The target is a bacterial ferritin-like diiron domain-containing protein.

Target sequence: MLKENVKKQLIDGLNEDLAAELGTVIRCTYQAGKSFGLQGAELREILEKEVQDELRHASFLTDAIIDLGGEPTTAPQPFEKRDTLKAMLELDLKMETEGVENYKKHSQIADGLGDVELKVKLEEMAADEAGHAREIRRLLKGL

Starting binder sequence: SSVADRFVERFLKFVQRFLKEPKGKDVSGDDFEEALEKEAAEATEEAADEADEDDLQDADDFWKQLGKALKDFVAHLLRRLQ

Structure prediction before any mutation:
Amino acid sequence: MLKENVKKQLIDGLNEDLAAELGTVIRCTYQAGKSFGLQGAELREILEKEVQDELRHASFLTDAIIDLGGEPTTAPQPFEKRDTLKAMLELDLKMETEGVENYKKHSQIADGLGDVELKVKLEEMAADEAGHAREIRRLLKGL
Amino acid sequence: SSVADRFVERFLKFVQRFLKEPKGKDVSGDDFEEALEKEAAEATEEAADEADEDDLQDADDFWKQLGKALKDFVAHLLRRLQ
């Protein structure tokens, strides 16, 4: 009974993470498309690479949710549109930072279920998000 | 532009609709890509009277880029849900 409640909590958390990953794919693709007039060839490359990482995360989360007996969401997290490079990056940094904290939280829930593989994988994904956040901070500092 | 925003919203709705609809046993990433191409052609036709060439090019780049990025993910999701 307690284990079932923790599993449901984890499924809900992983679905929040999946929605955020899908939302990031849409957001970064939109921002990359808008960067033609913003002199952002290097930025477009960075955002497109981030999209690939987020899609790998989404595939893993889909499998994890199904394996736990849940249903993976198809509803991306919505995002606010921004018109300047700085505002886009500030939004991206906020979302990446929230992603780090969410993955850390959900890895602890997986640990509570004794799922060592899921715990470690979620921690790796938190590290990926932290790396993205660090890159965005460097870009913002150069503005 | 408002045209680009509408294309993003239309694309999002298409992906959600595609994933929610019942599929045959052999639905693949190629099937998703084919359906996406049809949706993109419809969206472009609907926008032809409202959009200039720059907006249509932005929309085309968006559909191509996002479709390629999502193809393998959608195929994976469909296999796991079926």

The structures and binding effects described here, however plausible, are computed rather than measured.

## Variant 1: position 73

Mutating the binder's phenylalanine 73 to methionine is predicted to be affinity-reducing. From helix 3, the phenylalanine ring rests against the target's Leu22, Leu55, Ala58 and Ser59. With methionine, the binder cannot be placed reliably, so there are no new contacts to compare. This patch may need a broad, rigid ring. The starting sequence remains the working design.

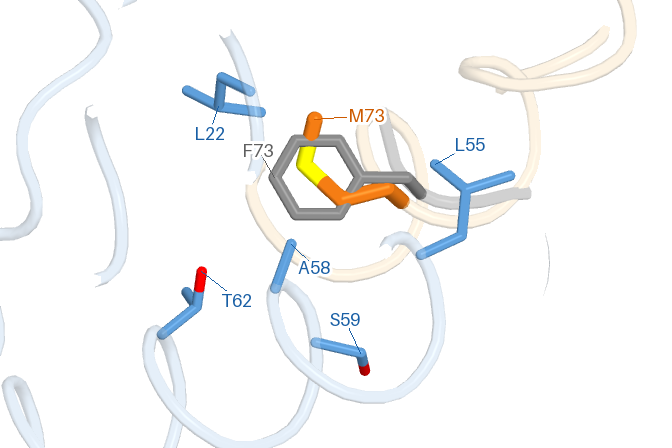
Phenylalanine 73 to methionine, with the old side chain in gray, the new one in orange, and target Leu22, Leu55, Ala58, Ser59 and Thr62 in blue. Each close-up shows one of several predicted models, with close polar atoms joined by dashes; the description keeps to bonds found in a majority of the models.

## Variant 2: position 61

The predicted binding outcome for aspartate 61 to tyrosine, compared with the working design, is a large gain. The aspartate, on helix 3, has no lasting contact with the target. Tyrosine lies against target Ala32 and Gly33 and hydrogen-bonds to Glu48. Those small residues probably leave room for a ring, while the hydroxyl suits an acidic partner. Elsewhere, binder Gln16 gains packing and hydrogen bonds with target Thr74, and binder Asp5 loses its hydrogen bond to target Tyr30. Tyr61 is carried forward.

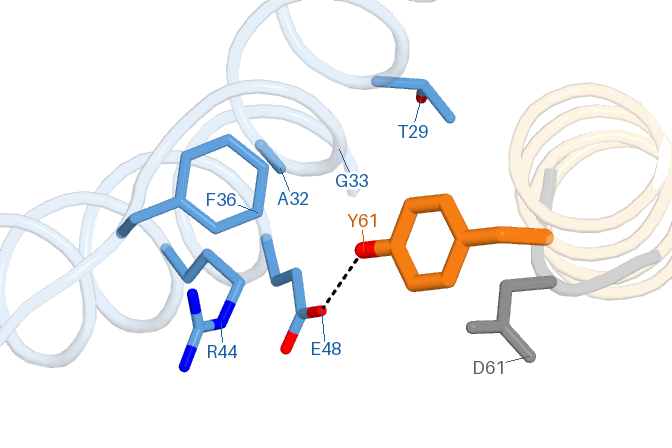
Aspartate 61 to tyrosine, with target Thr29, Ala32, Gly33, Phe36, Arg44 and Glu48.

## Variant 3: position 15

For valine 15 to phenylalanine, the computed binding outlook is strongly positive. Valine, on helix 1, does not consistently reach the target, whereas phenylalanine meets Pro76 in a target loop. Aromatic rings pair well with proline, which may explain the benefit. Binder Val8, Gln16 and Leu77 also pick up contacts with target Phe79, Ala75 and Pro72, respectively, though Gln16 loses its hydrogen bond to the backbone of target Thr74. Phe15 joins the working design.

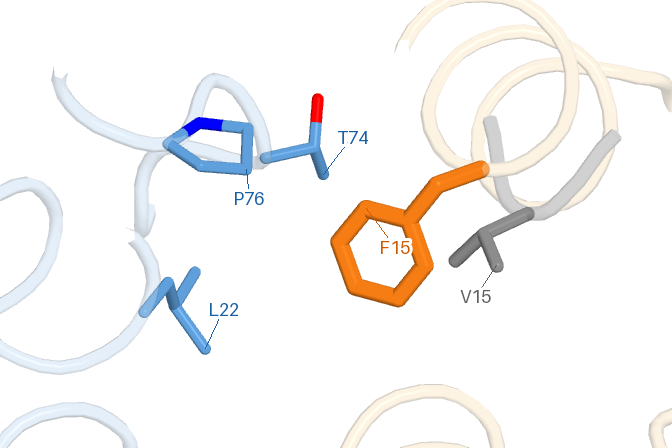
Valine 15 to phenylalanine, with target Leu22, Thr74 and Pro76.

## Variant 4: position 19

Leucine 19 to isoleucine is predicted to be affinity-neutral. Either side chain reaches from helix 1 to target Thr74, suggesting that this contact is indifferent to where the chain branches. Binder His76 loses its contact with target Ser59 at no evident cost. Leu19 stays.

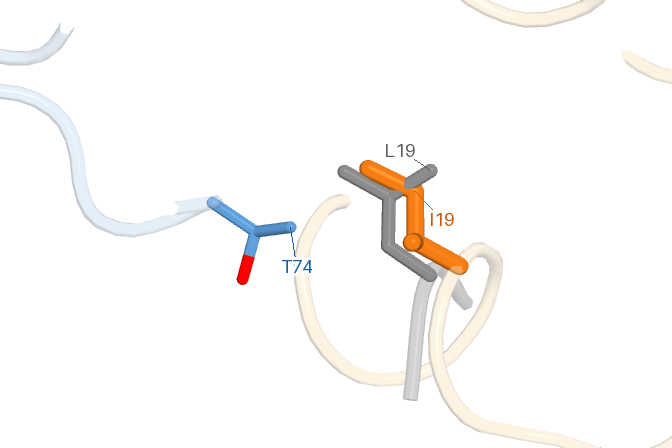
Leucine 19 to isoleucine, beside target Thr74.

## Variant 5: positions 12 and 58

The modelled binding outcome for leucine 12 to valine together with aspartate 58 to phenylalanine is a gain over the working design. On helix 1, valine preserves leucine's contact with target Pro76. On helix 3, position 58 trades a salt bridge with target Lys34 for packing against Tyr30, Gly33 and Lys34. Binder Asp5 regains its hydrogen bond to target Tyr30, and binder Phe15 reaches target Leu22.

Covering this surface with a ring may be worth more than the charge pair, but the effects of the two mutations cannot be separated. Both are carried forward.

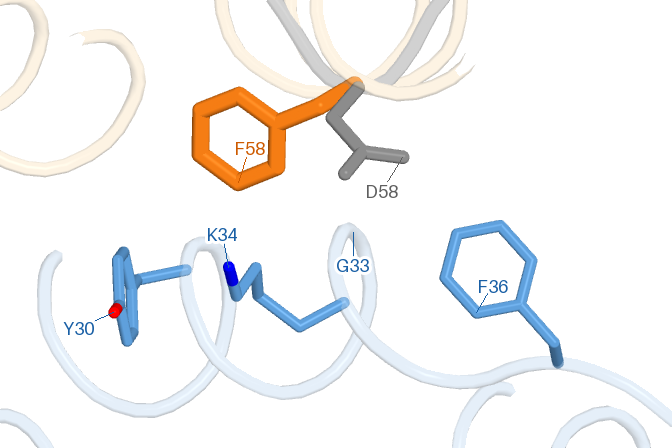
Aspartate 58 to phenylalanine, with target Tyr30, Gly33, Lys34 and Phe36.

## Variant 6: position 57

For glutamine 57 to tryptophan, the predicted binding outlook is neutral. Glutamine, on helix 3, touches target Phe36, but the larger tryptophan finds no stable partner. Binder Asp54 meets that target ring instead, perhaps compensating. The working design keeps Gln57.

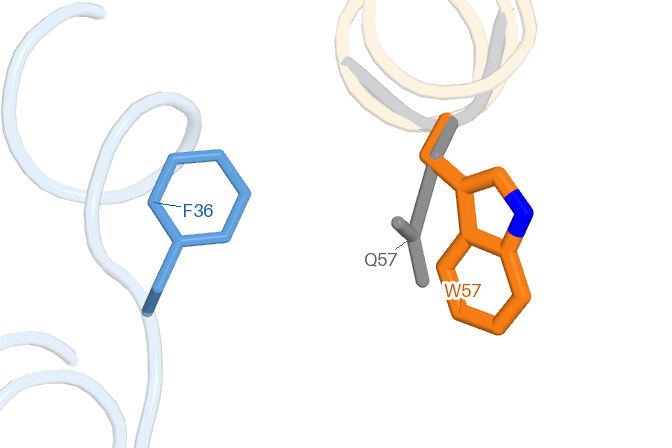
Glutamine 57 to tryptophan, with target Phe36.

## Variant 7: positions 58 and 73

Phenylalanine 58 to aspartate, combined with phenylalanine 73 to leucine, is expected to be affinity-reducing. Position 58 gives up its ring contacts and returns to the salt bridge with target Lys34. Leu73 still meets target Ala58 and Ser59 but no longer reaches Leu22 or Leu55. Binder Asp5 loses its hydrogen bond to target Tyr30, while binder Leu66 and Leu77 gain contacts with target Val25 and Thr62, respectively. The removal of either ring could account for the decline, and neither mutation is kept.

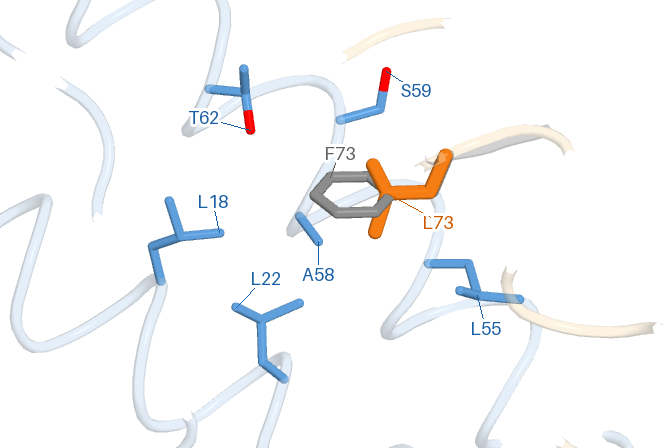
Phenylalanine 73 to leucine, with target Leu18, Leu22, Leu55, Ala58, Ser59 and Thr62.

## Variant 8: position 66

Against the working design, the computed binding outcome for leucine 66 to phenylalanine is a loss. This helix 3 position contacts target Ile26 and Thr29 either way. However, binder Phe15 parts from target Pro76 and binder Leu70 from target Val25, although binder Arg80 adds packing with target Asp63. The extra bulk may unsettle neighboring contacts at a site that leucine already fills. Leu66 is retained.

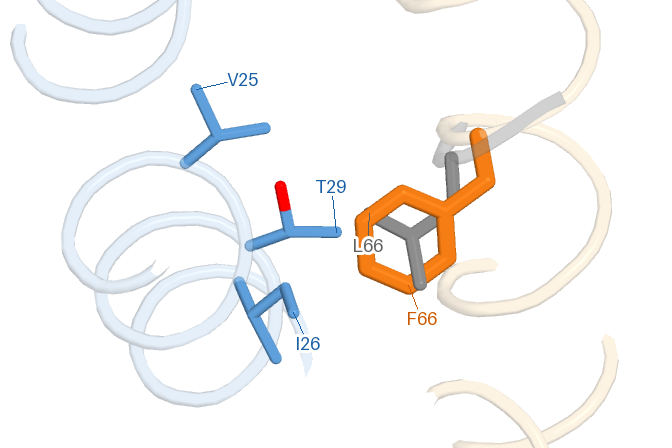
Leucine 66 to phenylalanine, with target Val25, Ile26 and Thr29.

## Variant 9: position 5

Aspartate 5 to histidine has a neutral predicted binding outlook. Near the start of helix 1, histidine keeps aspartate's hydrogen bond to target Tyr30 and its contact with Lys81, and also leans against the tyrosine. Binder Phe73 loses touch with target Leu55. The negative charge appears dispensable, but the working design is unchanged.

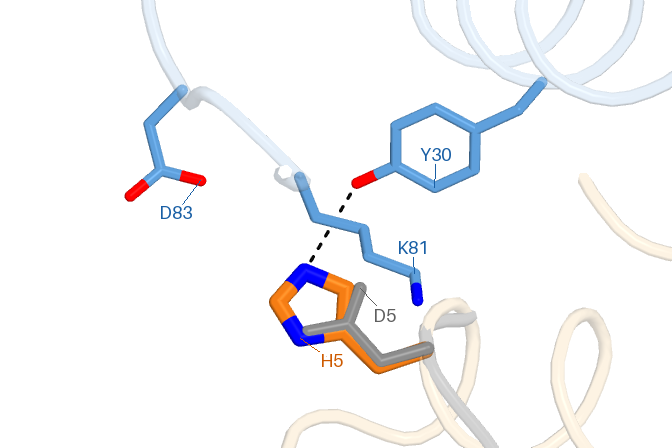
Aspartate 5 to histidine, with target Tyr30, Lys81 and Asp83.

## Variant 10: positions 77 and 80

Leucine 77 to histidine plus arginine 80 to valine is modelled as affinity-neutral. Both sit near the end of helix 3. Histidine maintains the contact with target Pro72, and valine stays against target Ile66 but forfeits arginine's salt bridges to Asp63 and Asp67. Those bridges may contribute little, or new contacts from binder Lys20 to target Thr74 and binder Leu81 to target Ile66 may offset them. Neither mutation is adopted.

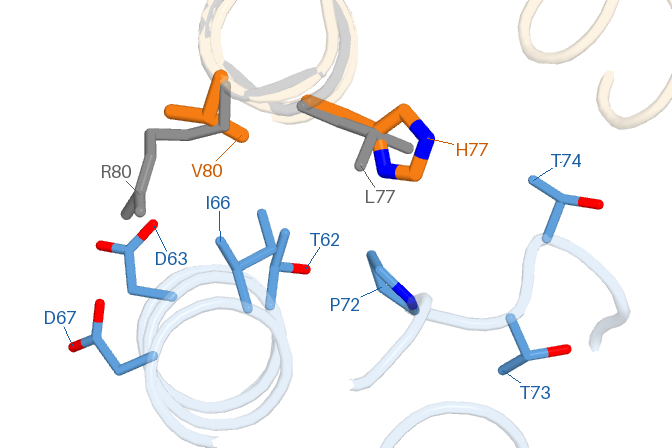
Leucine 77 to histidine and arginine 80 to valine, with target residues including Asp63, Ile66, Asp67 and Pro72.

## Variant 11: position 20

The predicted binding outcome for lysine 20 to arginine, relative to the working design, is a wash. Neither residue engages the target steadily from this helix 1 position, and the charge is conserved. The contact between binder Phe73 and target Leu55 drops away without apparent penalty. Lys20 stays.

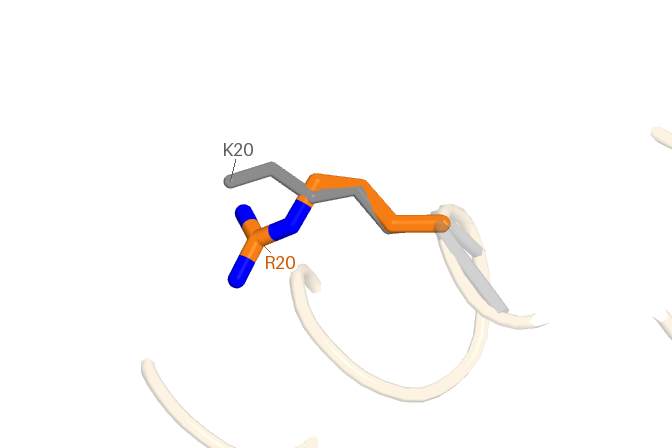
Lysine 20 to arginine, with no target residue near enough to show.

## Variant 12: position 57

For glutamine 57 to glutamate, the expected binding outlook is neutral. Glutamine rests against target Phe36, while the similarly sized but charged glutamate only grazes it. That contact seems to matter little, and the mutation is set aside.

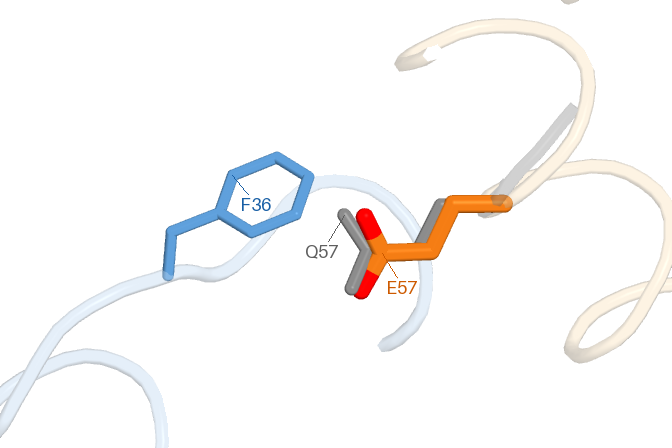
Glutamine 57 to glutamate, with target Phe36.

## Variant 13: positions 57 and 80

Glutamine 57 to isoleucine with arginine 80 to glutamine is predicted to be affinity-neutral. Position 57 loses its contact with target Phe36. Gln80 remains against target Ile66 without the salt bridges to Asp63 and Asp67, and binder Leu81 separates from target Pro72. No new contact appears in exchange, strengthening the inference that these bridges are dispensable. The working design keeps Gln57 and Arg80.

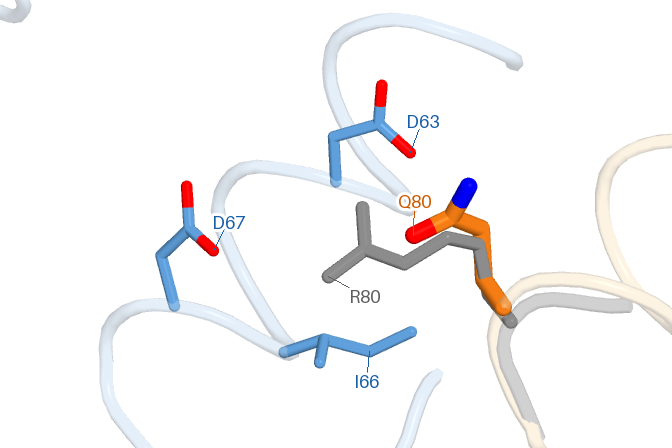
Arginine 80 to glutamine, with target Asp63, Ile66 and Asp67.

## Variant 14: position 5

The computed binding outcome for aspartate 5 to tyrosine is a wash against the working design. Tyrosine spreads across target Tyr30, Phe79 and Lys81, replacing aspartate's hydrogen bond to Tyr30 with one to the Phe79 backbone. Binder Val8 meanwhile loses contact with target Lys81, so the ring may be redistributing interactions more than strengthening them. Asp5 stays.

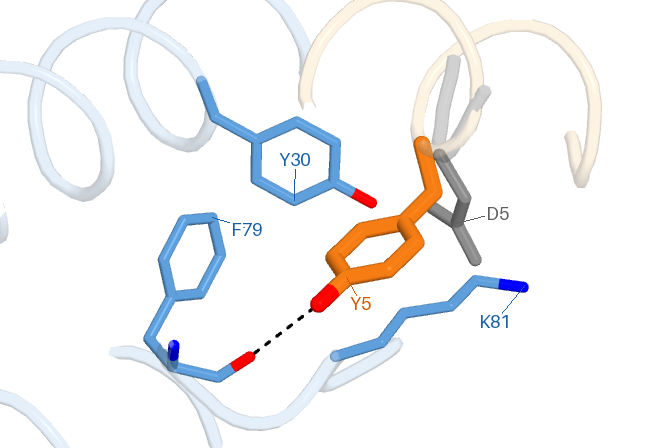
Aspartate 5 to tyrosine, with target Tyr30, Phe79 and Lys81.

## Variant 15: positions 9 and 60

For glutamate 9 to aspartate paired with aspartate 60 to leucine, the modelled binding outlook is neutral. Neither original residue has a persistent target partner. Afterward, Asp9 on helix 1 merely brushes target Lys81, and Leu60 on helix 3 remains unengaged. Both positions seem peripheral, and neither mutation is carried forward.

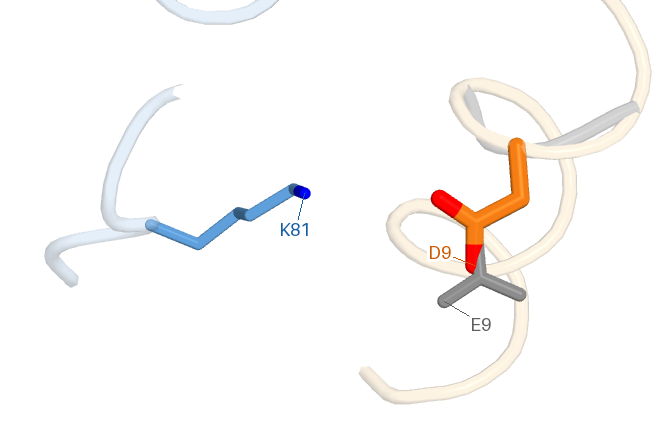
Glutamate 9 to aspartate, with target Lys81.

## Variant 16: position 12

Valine 12 to methionine is expected to be affinity-neutral. The longer side chain keeps the contact with target Pro76 and extends to Ile26 and Phe79, while binder Phe73 loses target Leu55. The contacts do not clearly explain why the wider reach brings no benefit. Val12 is retained.

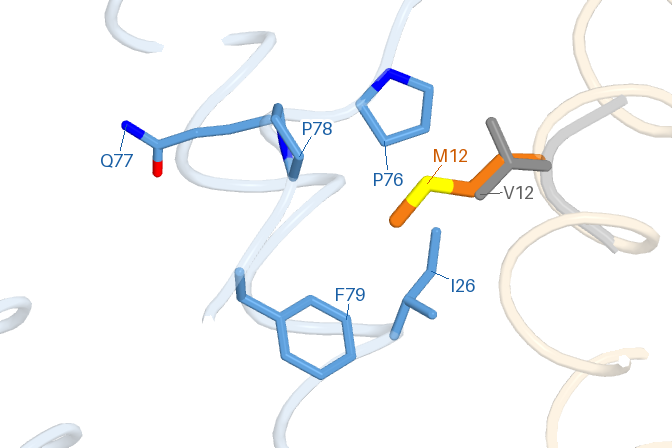
Valine 12 to methionine, with target residues including Ile26, Pro76 and Phe79.

## Variant 17: position 77

Compared with the working design, the predicted binding outcome for leucine 77 to methionine is a wash. Methionine touches target Pro72, as leucine does, and adds Thr62. The similarly sized nonpolar chains appear interchangeable here, and Leu77 stays.

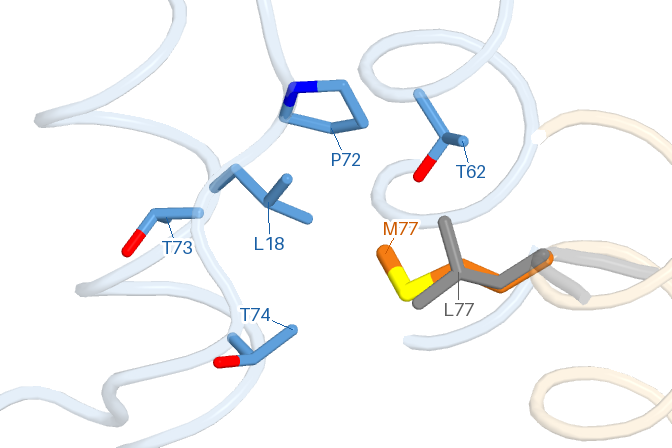
Leucine 77 to methionine, with target Leu18, Thr62, Pro72, Thr73 and Thr74.

## Variant 18: positions 58 and 76

For phenylalanine 58 to aspartate together with histidine 76 to alanine, the computed binding outlook is negative. Position 58 again exchanges its packing against target Tyr30, Gly33 and Lys34 for a salt bridge to the lysine, and binder Asp5 loses its hydrogen bond to target Tyr30. Farther along helix 3, alanine lacks histidine's contact with target Ser59 and hydrogen bond to Asp63. Either mutation, or both, could be responsible, and neither is kept.

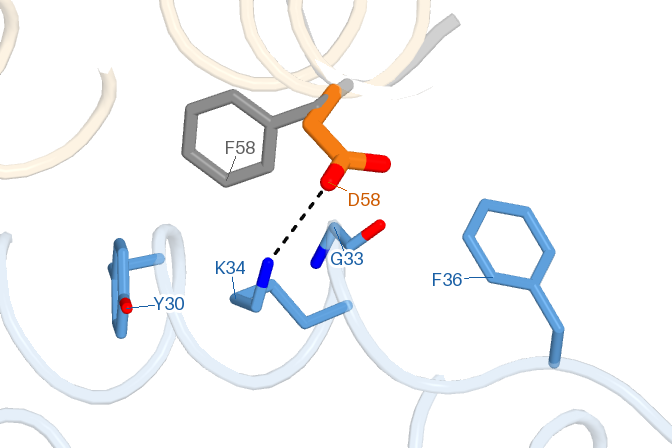
Phenylalanine 58 to aspartate, with target Tyr30, Gly33, Lys34 and Phe36.

## Variant 19: position 77

Leucine 77 to valine is predicted to be affinity-neutral. The shorter chain no longer reaches target Pro72 and only skims Thr62, suggesting that little depends on packing at this position. The working design is unchanged.

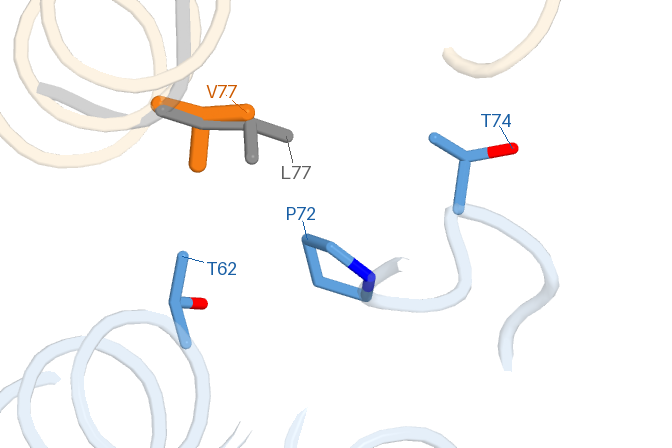
Leucine 77 to valine, with target Thr62, Pro72 and Thr74.

## The resulting design

The best design overall is variant 5, with predicted binding far better than that of the starting sequence. It carries leucine 12 to valine, valine 15 to phenylalanine, aspartate 58 to phenylalanine and aspartate 61 to tyrosine, and its interface is modelled with confidence.

Final binder sequence: SSVADRFVERFVKFFQRFLKEPKGKDVSGDDFEEALEKEAAEATEEAADEADEDDLQFADYFWKQLGKALKDFVAHLLRRLQ

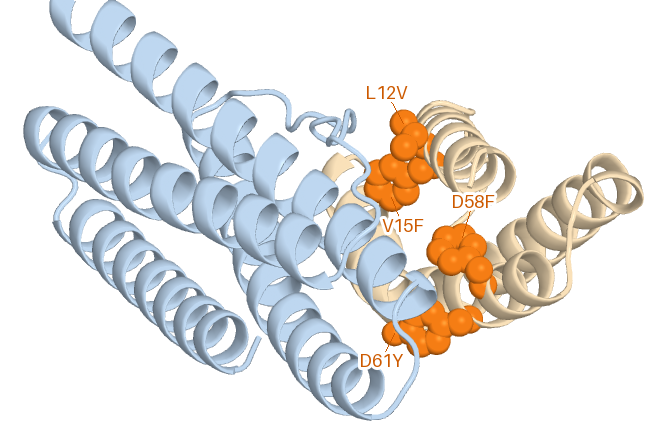
The whole final complex, with the target in pale blue, the binder in pale orange, and side chains that differ from the start as orange spheres.

## What the target favors

The predictions favor aromatic side chains at particular sites on binder helices 1 and 3. The clearest cases are Tyr61, which covers target Ala32 and Gly33 and hydrogen-bonds to Glu48, and Phe15, which meets target Leu22 and Pro76. Each brings a large predicted gain as a single mutation. Binder Phe73 is favored against target Leu22, Leu55, Ala58 and Ser59. At binder position 58, phenylalanine across target Tyr30, Gly33 and Lys34 looks preferable to a salt-bridging aspartate, although every comparison includes a second mutation.

The predictions argue against methionine at binder position 73 and against phenylalanine at 66, where leucine fares better beside target Ile26 and Thr29. Leucine at 73 and alanine at 76 are also suspect, but each appears only alongside the loss of Phe58. Keeping binder His76 and its hydrogen bond to target Asp63 is the cautious choice.

Binder positions 5, 9, 12, 19, 20, 57, 60, 77 and 80 tolerate the substitutions tried, including those that remove the Arg80 salt bridges. Extra contacts at 5, 12 or 77 bring no predicted advantage. The favored binder has rings at 15, 61, 73 and probably 58, with a leucine-sized nonpolar side chain at 66.